The starting design was a 93-residue helical minibinder that could not be placed reliably against its target, a bacterial pseudouridine synthase RsuA/RluA-like domain-containing protein. All structures, and the direction of every change in binding, were computed and were not checked by experiment.

The target sequence was: MKVLYEDNHLLALFKPAGIPTQGDITGDLSLLDWARRWVGKKYAKPGAVYIGLVHRIDRPVQGVVVFARTSKAAARLSEQFRNHTVRKTYLAVIHEVPKKPEGDIMLYLAKGRGKSLVASQDDPRAKLAGLHYRVIDSVTGFCLVEVDPITGRHHQIRASLAQIGHPILGDIKYGSPARINPGAIALLASTITCRHPTRDMTITIESPLPQDWPWPPSRA

The starting binder sequence was: SVDDVIKFAKEQFDNFLKEFEKALKSKGRTLEQVEAYAKQLEHMGRFVKRIFGSDNITVLNKKEKKKLKKEVKKAYKEFEKKMKKLIKKFKKR

Each trial made one or more swaps in the baseline, the best design up to that point.

The first trial changed Phe8 to Asp in the binder's first helix, where the ring had no assignable partner. The swap decreased predicted affinity for the target. The variant had no reliable placement either, so contacts could not explain the loss.

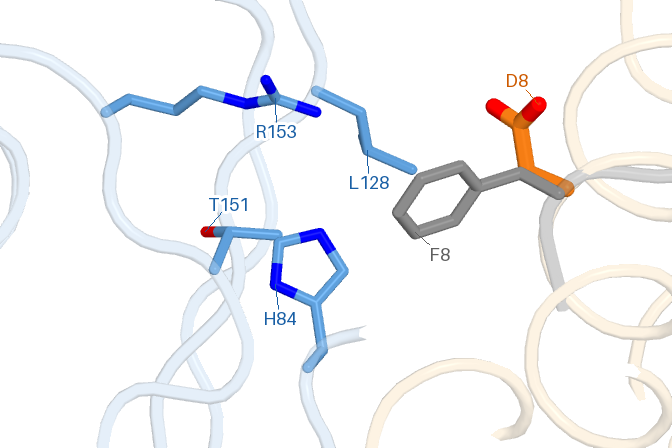
Phe8 to Asp, with the old side chain in gray, the new one in orange, and target His84, Leu128, Thr151 and Arg153 in blue. These views use one predicted model apiece and draw its polar contacts as dashes; a bond that most other predictions lack is treated as absent in the text.

The second trial changed Tyr37 to Asp in the binder's second helix, replacing a ring of unknown contacts with a short acid. Once this swap was made, the modelled interaction was undermined. How the binder sat remained uncertain.

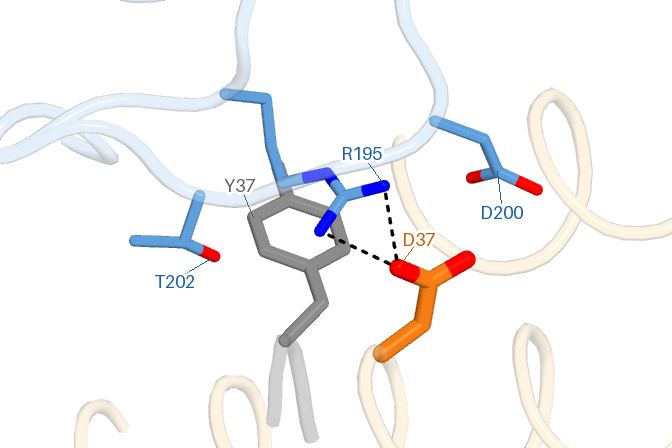
Tyr37 to Asp, with target Arg195, Asp200 and Thr202.

The third trial changed Val48 to Leu, lengthening a hydrophobic side chain in the same helix. So altered, the binder was expected to bind less readily. A poorer fit for the larger residue was possible, but no dependable structure showed it.

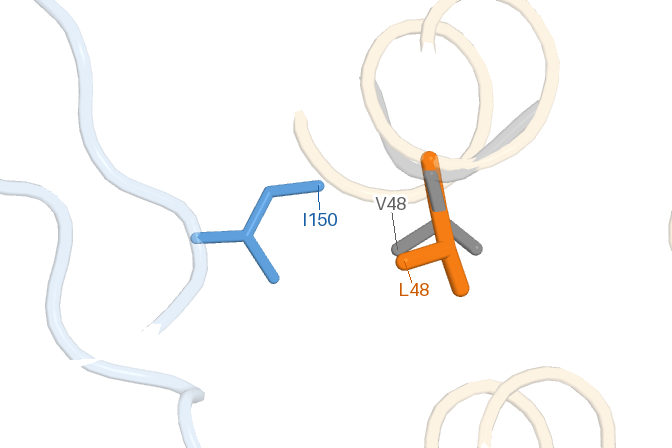
Val48 to Leu, with target Ile150.

The fourth trial combined Phe16 to Gln in the first helix with Leu41 to Glu and His43 to Gln in the second. After these swaps, the binder was predicted to bind more loosely. Losing hydrophobic surface may have harmed folding or binding, although no single swap could be blamed.

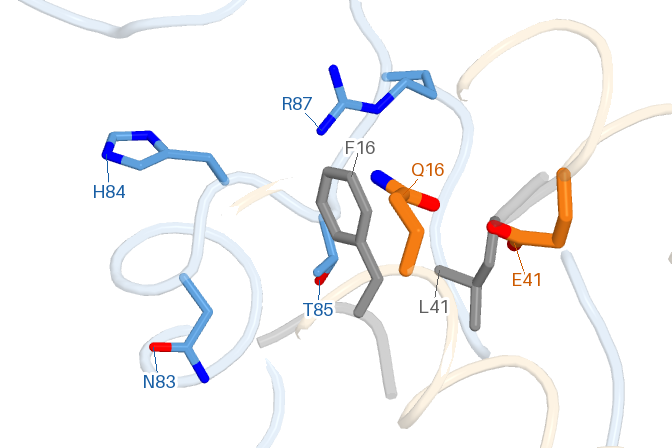
Phe16 to Gln and Leu41 to Glu, with target Asn83, His84, Thr85 and Arg87.

The fifth trial changed Met44 to Gln in the second helix, exchanging a thioether for an amide of similar length. The binder bearing it was computed to stick worse than the baseline. With neither design reliably placed, the cause stayed open.

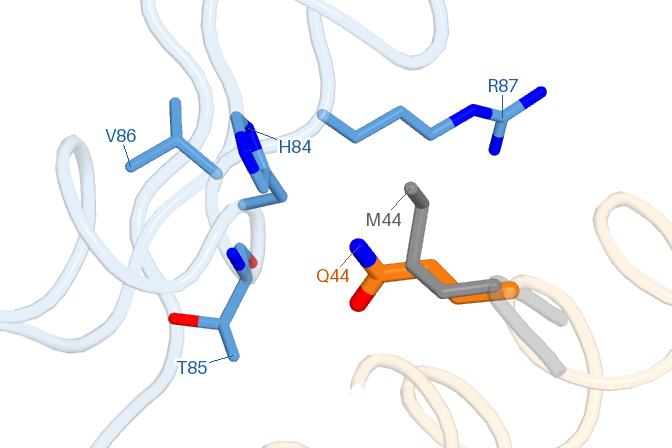
Met44 to Gln, with target His84, Thr85, Val86 and Arg87.

The sixth trial changed Ser26 to Asp, adding negative charge to the loop between the first two helices. Under this swap, predicted affinity moved downward. There were no trustworthy contacts to account for the drop.

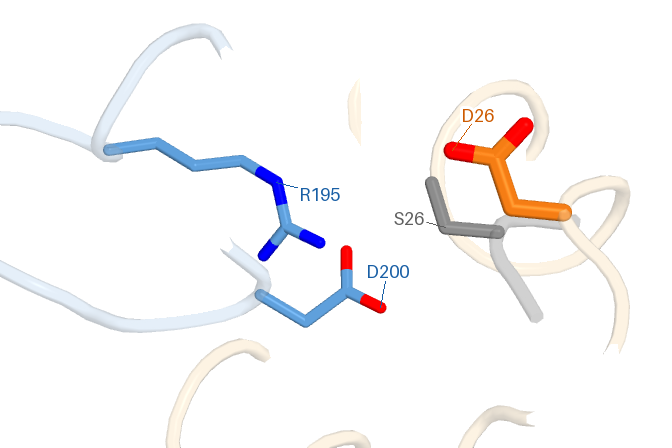
Ser26 to Asp, with target Arg195 and Asp200.

The seventh trial changed Phe47 to Trp, enlarging an aromatic side chain in the second helix. This change decreased the binder's computed affinity. The indole may have been too bulky, though the binding geometry was still unresolved.

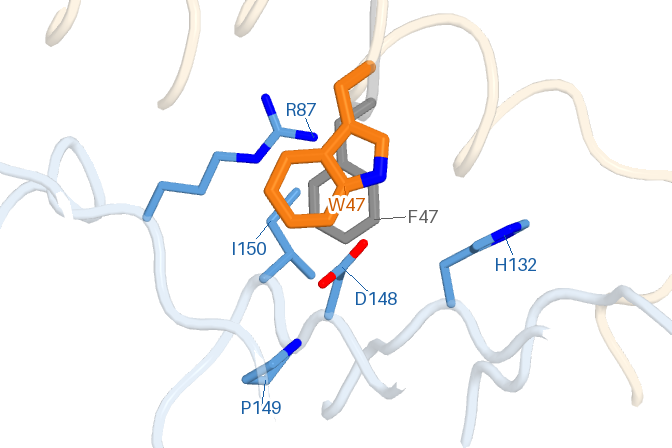
Phe47 to Trp, with target Arg87, His132, Asp148, Pro149 and Ile150.

The eighth trial joined Ala23 to Leu in the first helix with Met44 to Gln and Ile51 to Val in the second. Once these were made, the predicted interaction was weakened. No clear placement emerged, and their effects could not be separated.

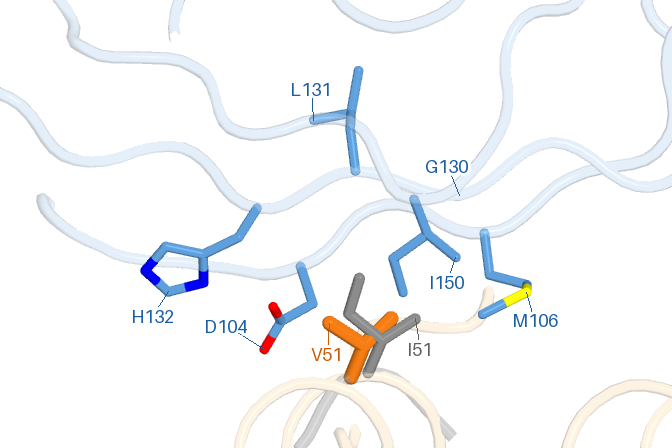
Ile51 to Val, with target Asp104, Met106, Gly130, Leu131, His132 and Ile150.

The ninth trial changed Lys22 to Asp, reversing a charge in the first helix. With this swap, the binder was expected to bind about as before. Its contacts remained undefined, and the starting design was still the baseline.

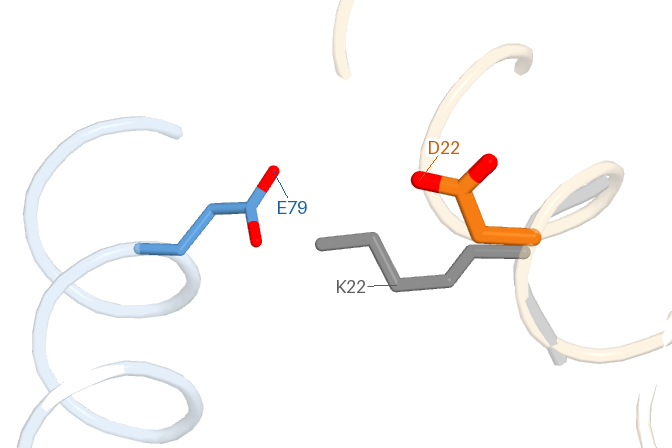
Lys22 to Asp, with target Glu79.

The tenth trial changed Gln40 to Leu in the second helix, where the amide had no established partner. After the swap, the binder was predicted to bind far more tightly, and it became the baseline. It now took a defined position, with Leu40 resting against Arg87, Thr193 and Cys194 on the target's strands. Leucine probably suited the nonpolar parts of these residues, where an amide would pay to shed its water.

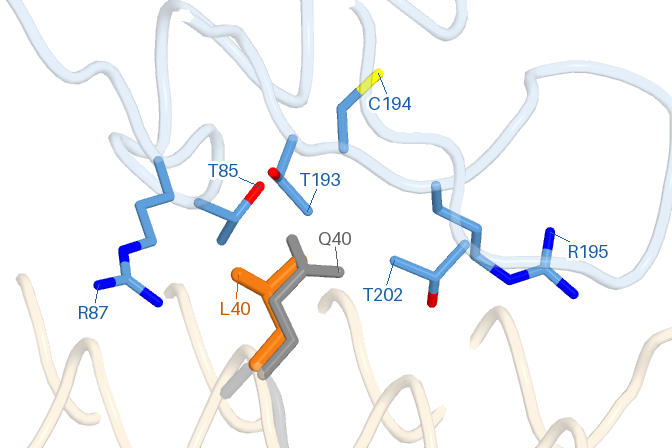
Gln40 to Leu, with target Thr85, Arg87, Thr193, Cys194, Arg195 and Thr202.

The eleventh trial changed Tyr37 to Glu, His43 to Phe and Phe47 to Arg, all in the second helix. Tyr37 had lain against target Arg195, His43 had hydrogen-bonded to target Arg87, and Phe47 had covered target His132, Asp148, Pro149 and Ile150. The binder bearing these swaps was modelled as sticking worse than the baseline.

Glu37 formed a salt bridge with target Arg195, while Phe43 touched Arg87 without the hydrogen bond. Arg47 paired with target Asp148 and hydrogen-bonded to His132, but approached the like charge of Arg87. Hydrogen bonds to target Asn83 and His84 also disappeared. Repulsion and lost bonds may together have outweighed the new salt bridges.

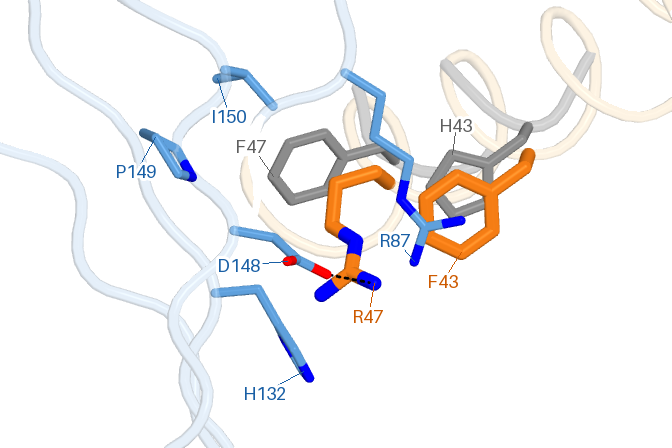
Phe47 to Arg and His43 to Phe, with target Arg87, His132, Asp148, Pro149 and Ile150.

The twelfth trial changed Leu40 to Glu, at the position that met target Arg87, Thr193 and Cys194. Under this swap, computed affinity moved sharply downward, and leucine was retained. Glu40 touched target Thr202 instead, and the binder lost hydrogen bonds to target His84 and the Asp200 backbone. Like glutamine, glutamate seemed too polar for this patch, despite the nearby arginine.

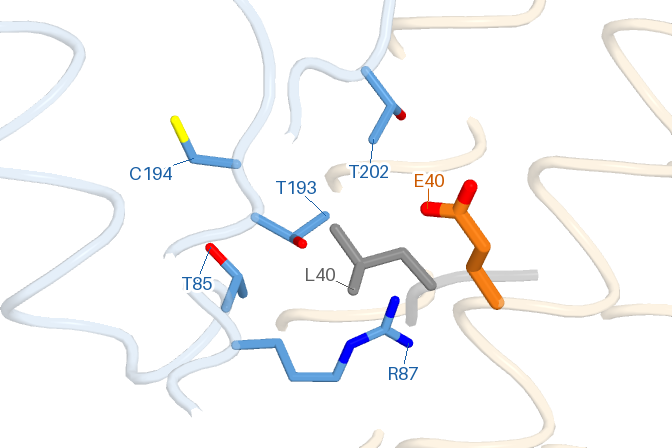
Leu40 to Glu, with target Thr85, Arg87, Thr193, Cys194 and Thr202.

The thirteenth trial changed Phe47 to Leu, removing the ring that lay over target His132, Asp148, Pro149 and Ile150. The change greatly increased predicted affinity and was carried forward. Leu47 kept these partners except Pro149. Binder Val5 reached target Met106 and Leu128, and binder Met44 reached target Val86, while Ser54 and Val59 in a binder loop left target Asp104 and Tyr108. A smaller hydrophobic residue may have let the helices seat better, consistent with the earlier loss from tryptophan.

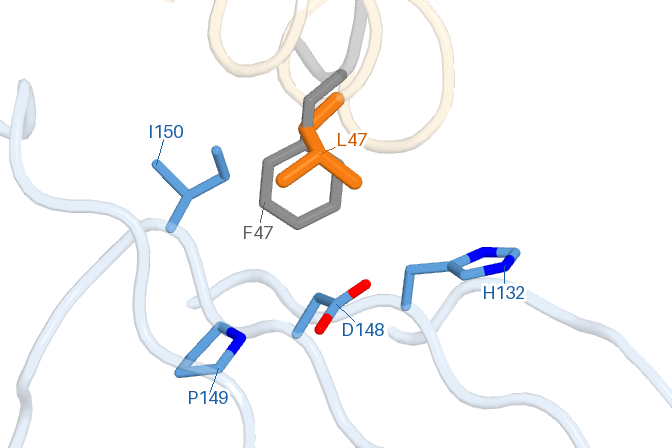
Phe47 to Leu, with target His132, Asp148, Pro149 and Ile150.

The fourteenth trial changed Gln33 to Asn in the second helix, shortening a side chain that hydrogen-bonded to the backbone of target Asp200. Once it was made, the modelled interaction was roughly preserved, and the baseline kept glutamine. Asn33 formed the same bond, suggesting that either amide could reach.

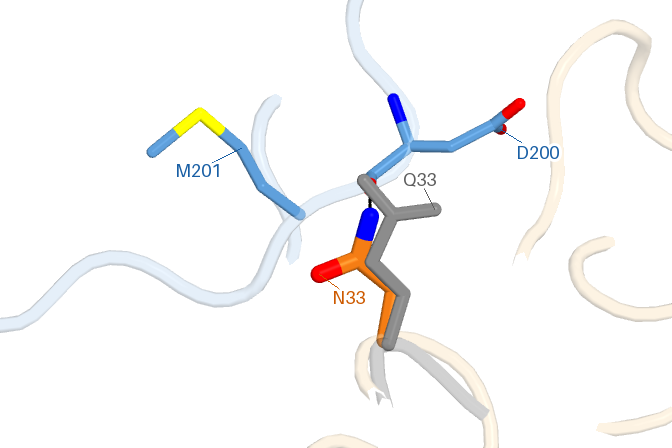
Gln33 to Asn, with target Asp200 and Met201.

The fifteenth trial changed Glu19 to Ser in the first helix, Met44 to Gln in the second and Val59 to Phe in the following loop. Glu19 had hydrogen-bonded to target Asn83 and touched Thr85, but sat near the target's acidic Glu79. Met44 had contacted target Val86 and Arg87, while Val59 had no consistent partner. With these swaps, the binder was expected to bind more readily, and all were kept.

Ser19 only grazed the target, presumably easing repulsion. Gln44 hydrogen-bonded to the target backbone at His84 and Val86, and Phe59 settled against target Met106, Leu107, Tyr108 and Leu128. Any of these could have helped. Met44 to Gln alone had fared worse in the starting design, so it may have needed a seated interface, or its companions may have covered its cost.

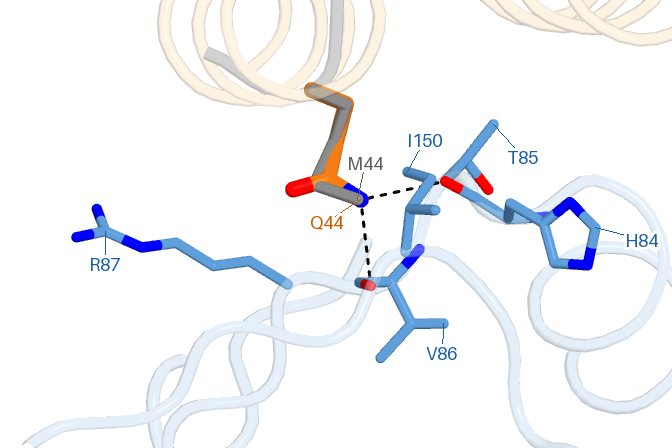
Met44 to Gln, with target His84, Thr85, Val86, Arg87 and Ile150.

This design was the best overall, carrying Glu19 to Ser, Gln40 to Leu, Met44 to Gln, Phe47 to Leu and Val59 to Phe. Its interface was modelled with confidence, and its predicted binding was far better than the start's.

Its sequence was: SVDDVIKFAKEQFDNFLKSFEKALKSKGRTLEQVEAYAKLLEHQGRLVKRIFGSDNITFLNKKEKKKLKKEVKKAYKEFEKKMKKLIKKFKKR

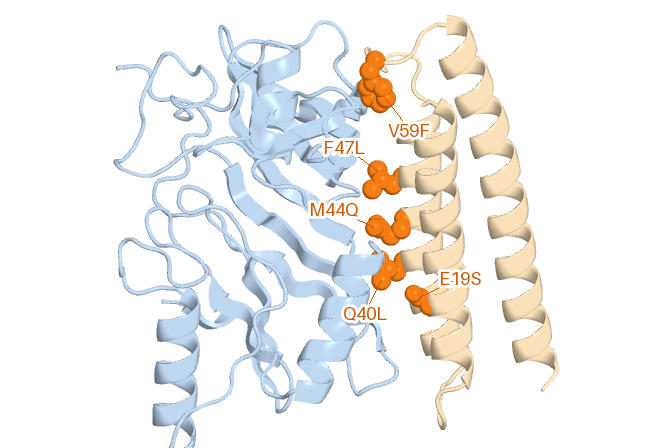
The whole final complex, with the target pale blue, the binder pale orange and side chains that differ from the start as orange spheres.

The predictions favored a second helix anchored by moderately sized hydrophobic residues: Leu40 against target Arg87, Thr193 and Cys194, and Leu47 against target Asp148 and Ile150. With less direct support, they favored hydrophobic Ile51, Phe52 and Phe59 around target Met106, a small neutral residue at binder position 19, and hydrogen-bonding side chains at 33, 43 and 44. They disfavored polar residues at binder position 40, aromatic bulk at 47 and, more tentatively, aspartate at 8, 26 or 37, leucine at 48, and salt bridges gained by placing like charges together.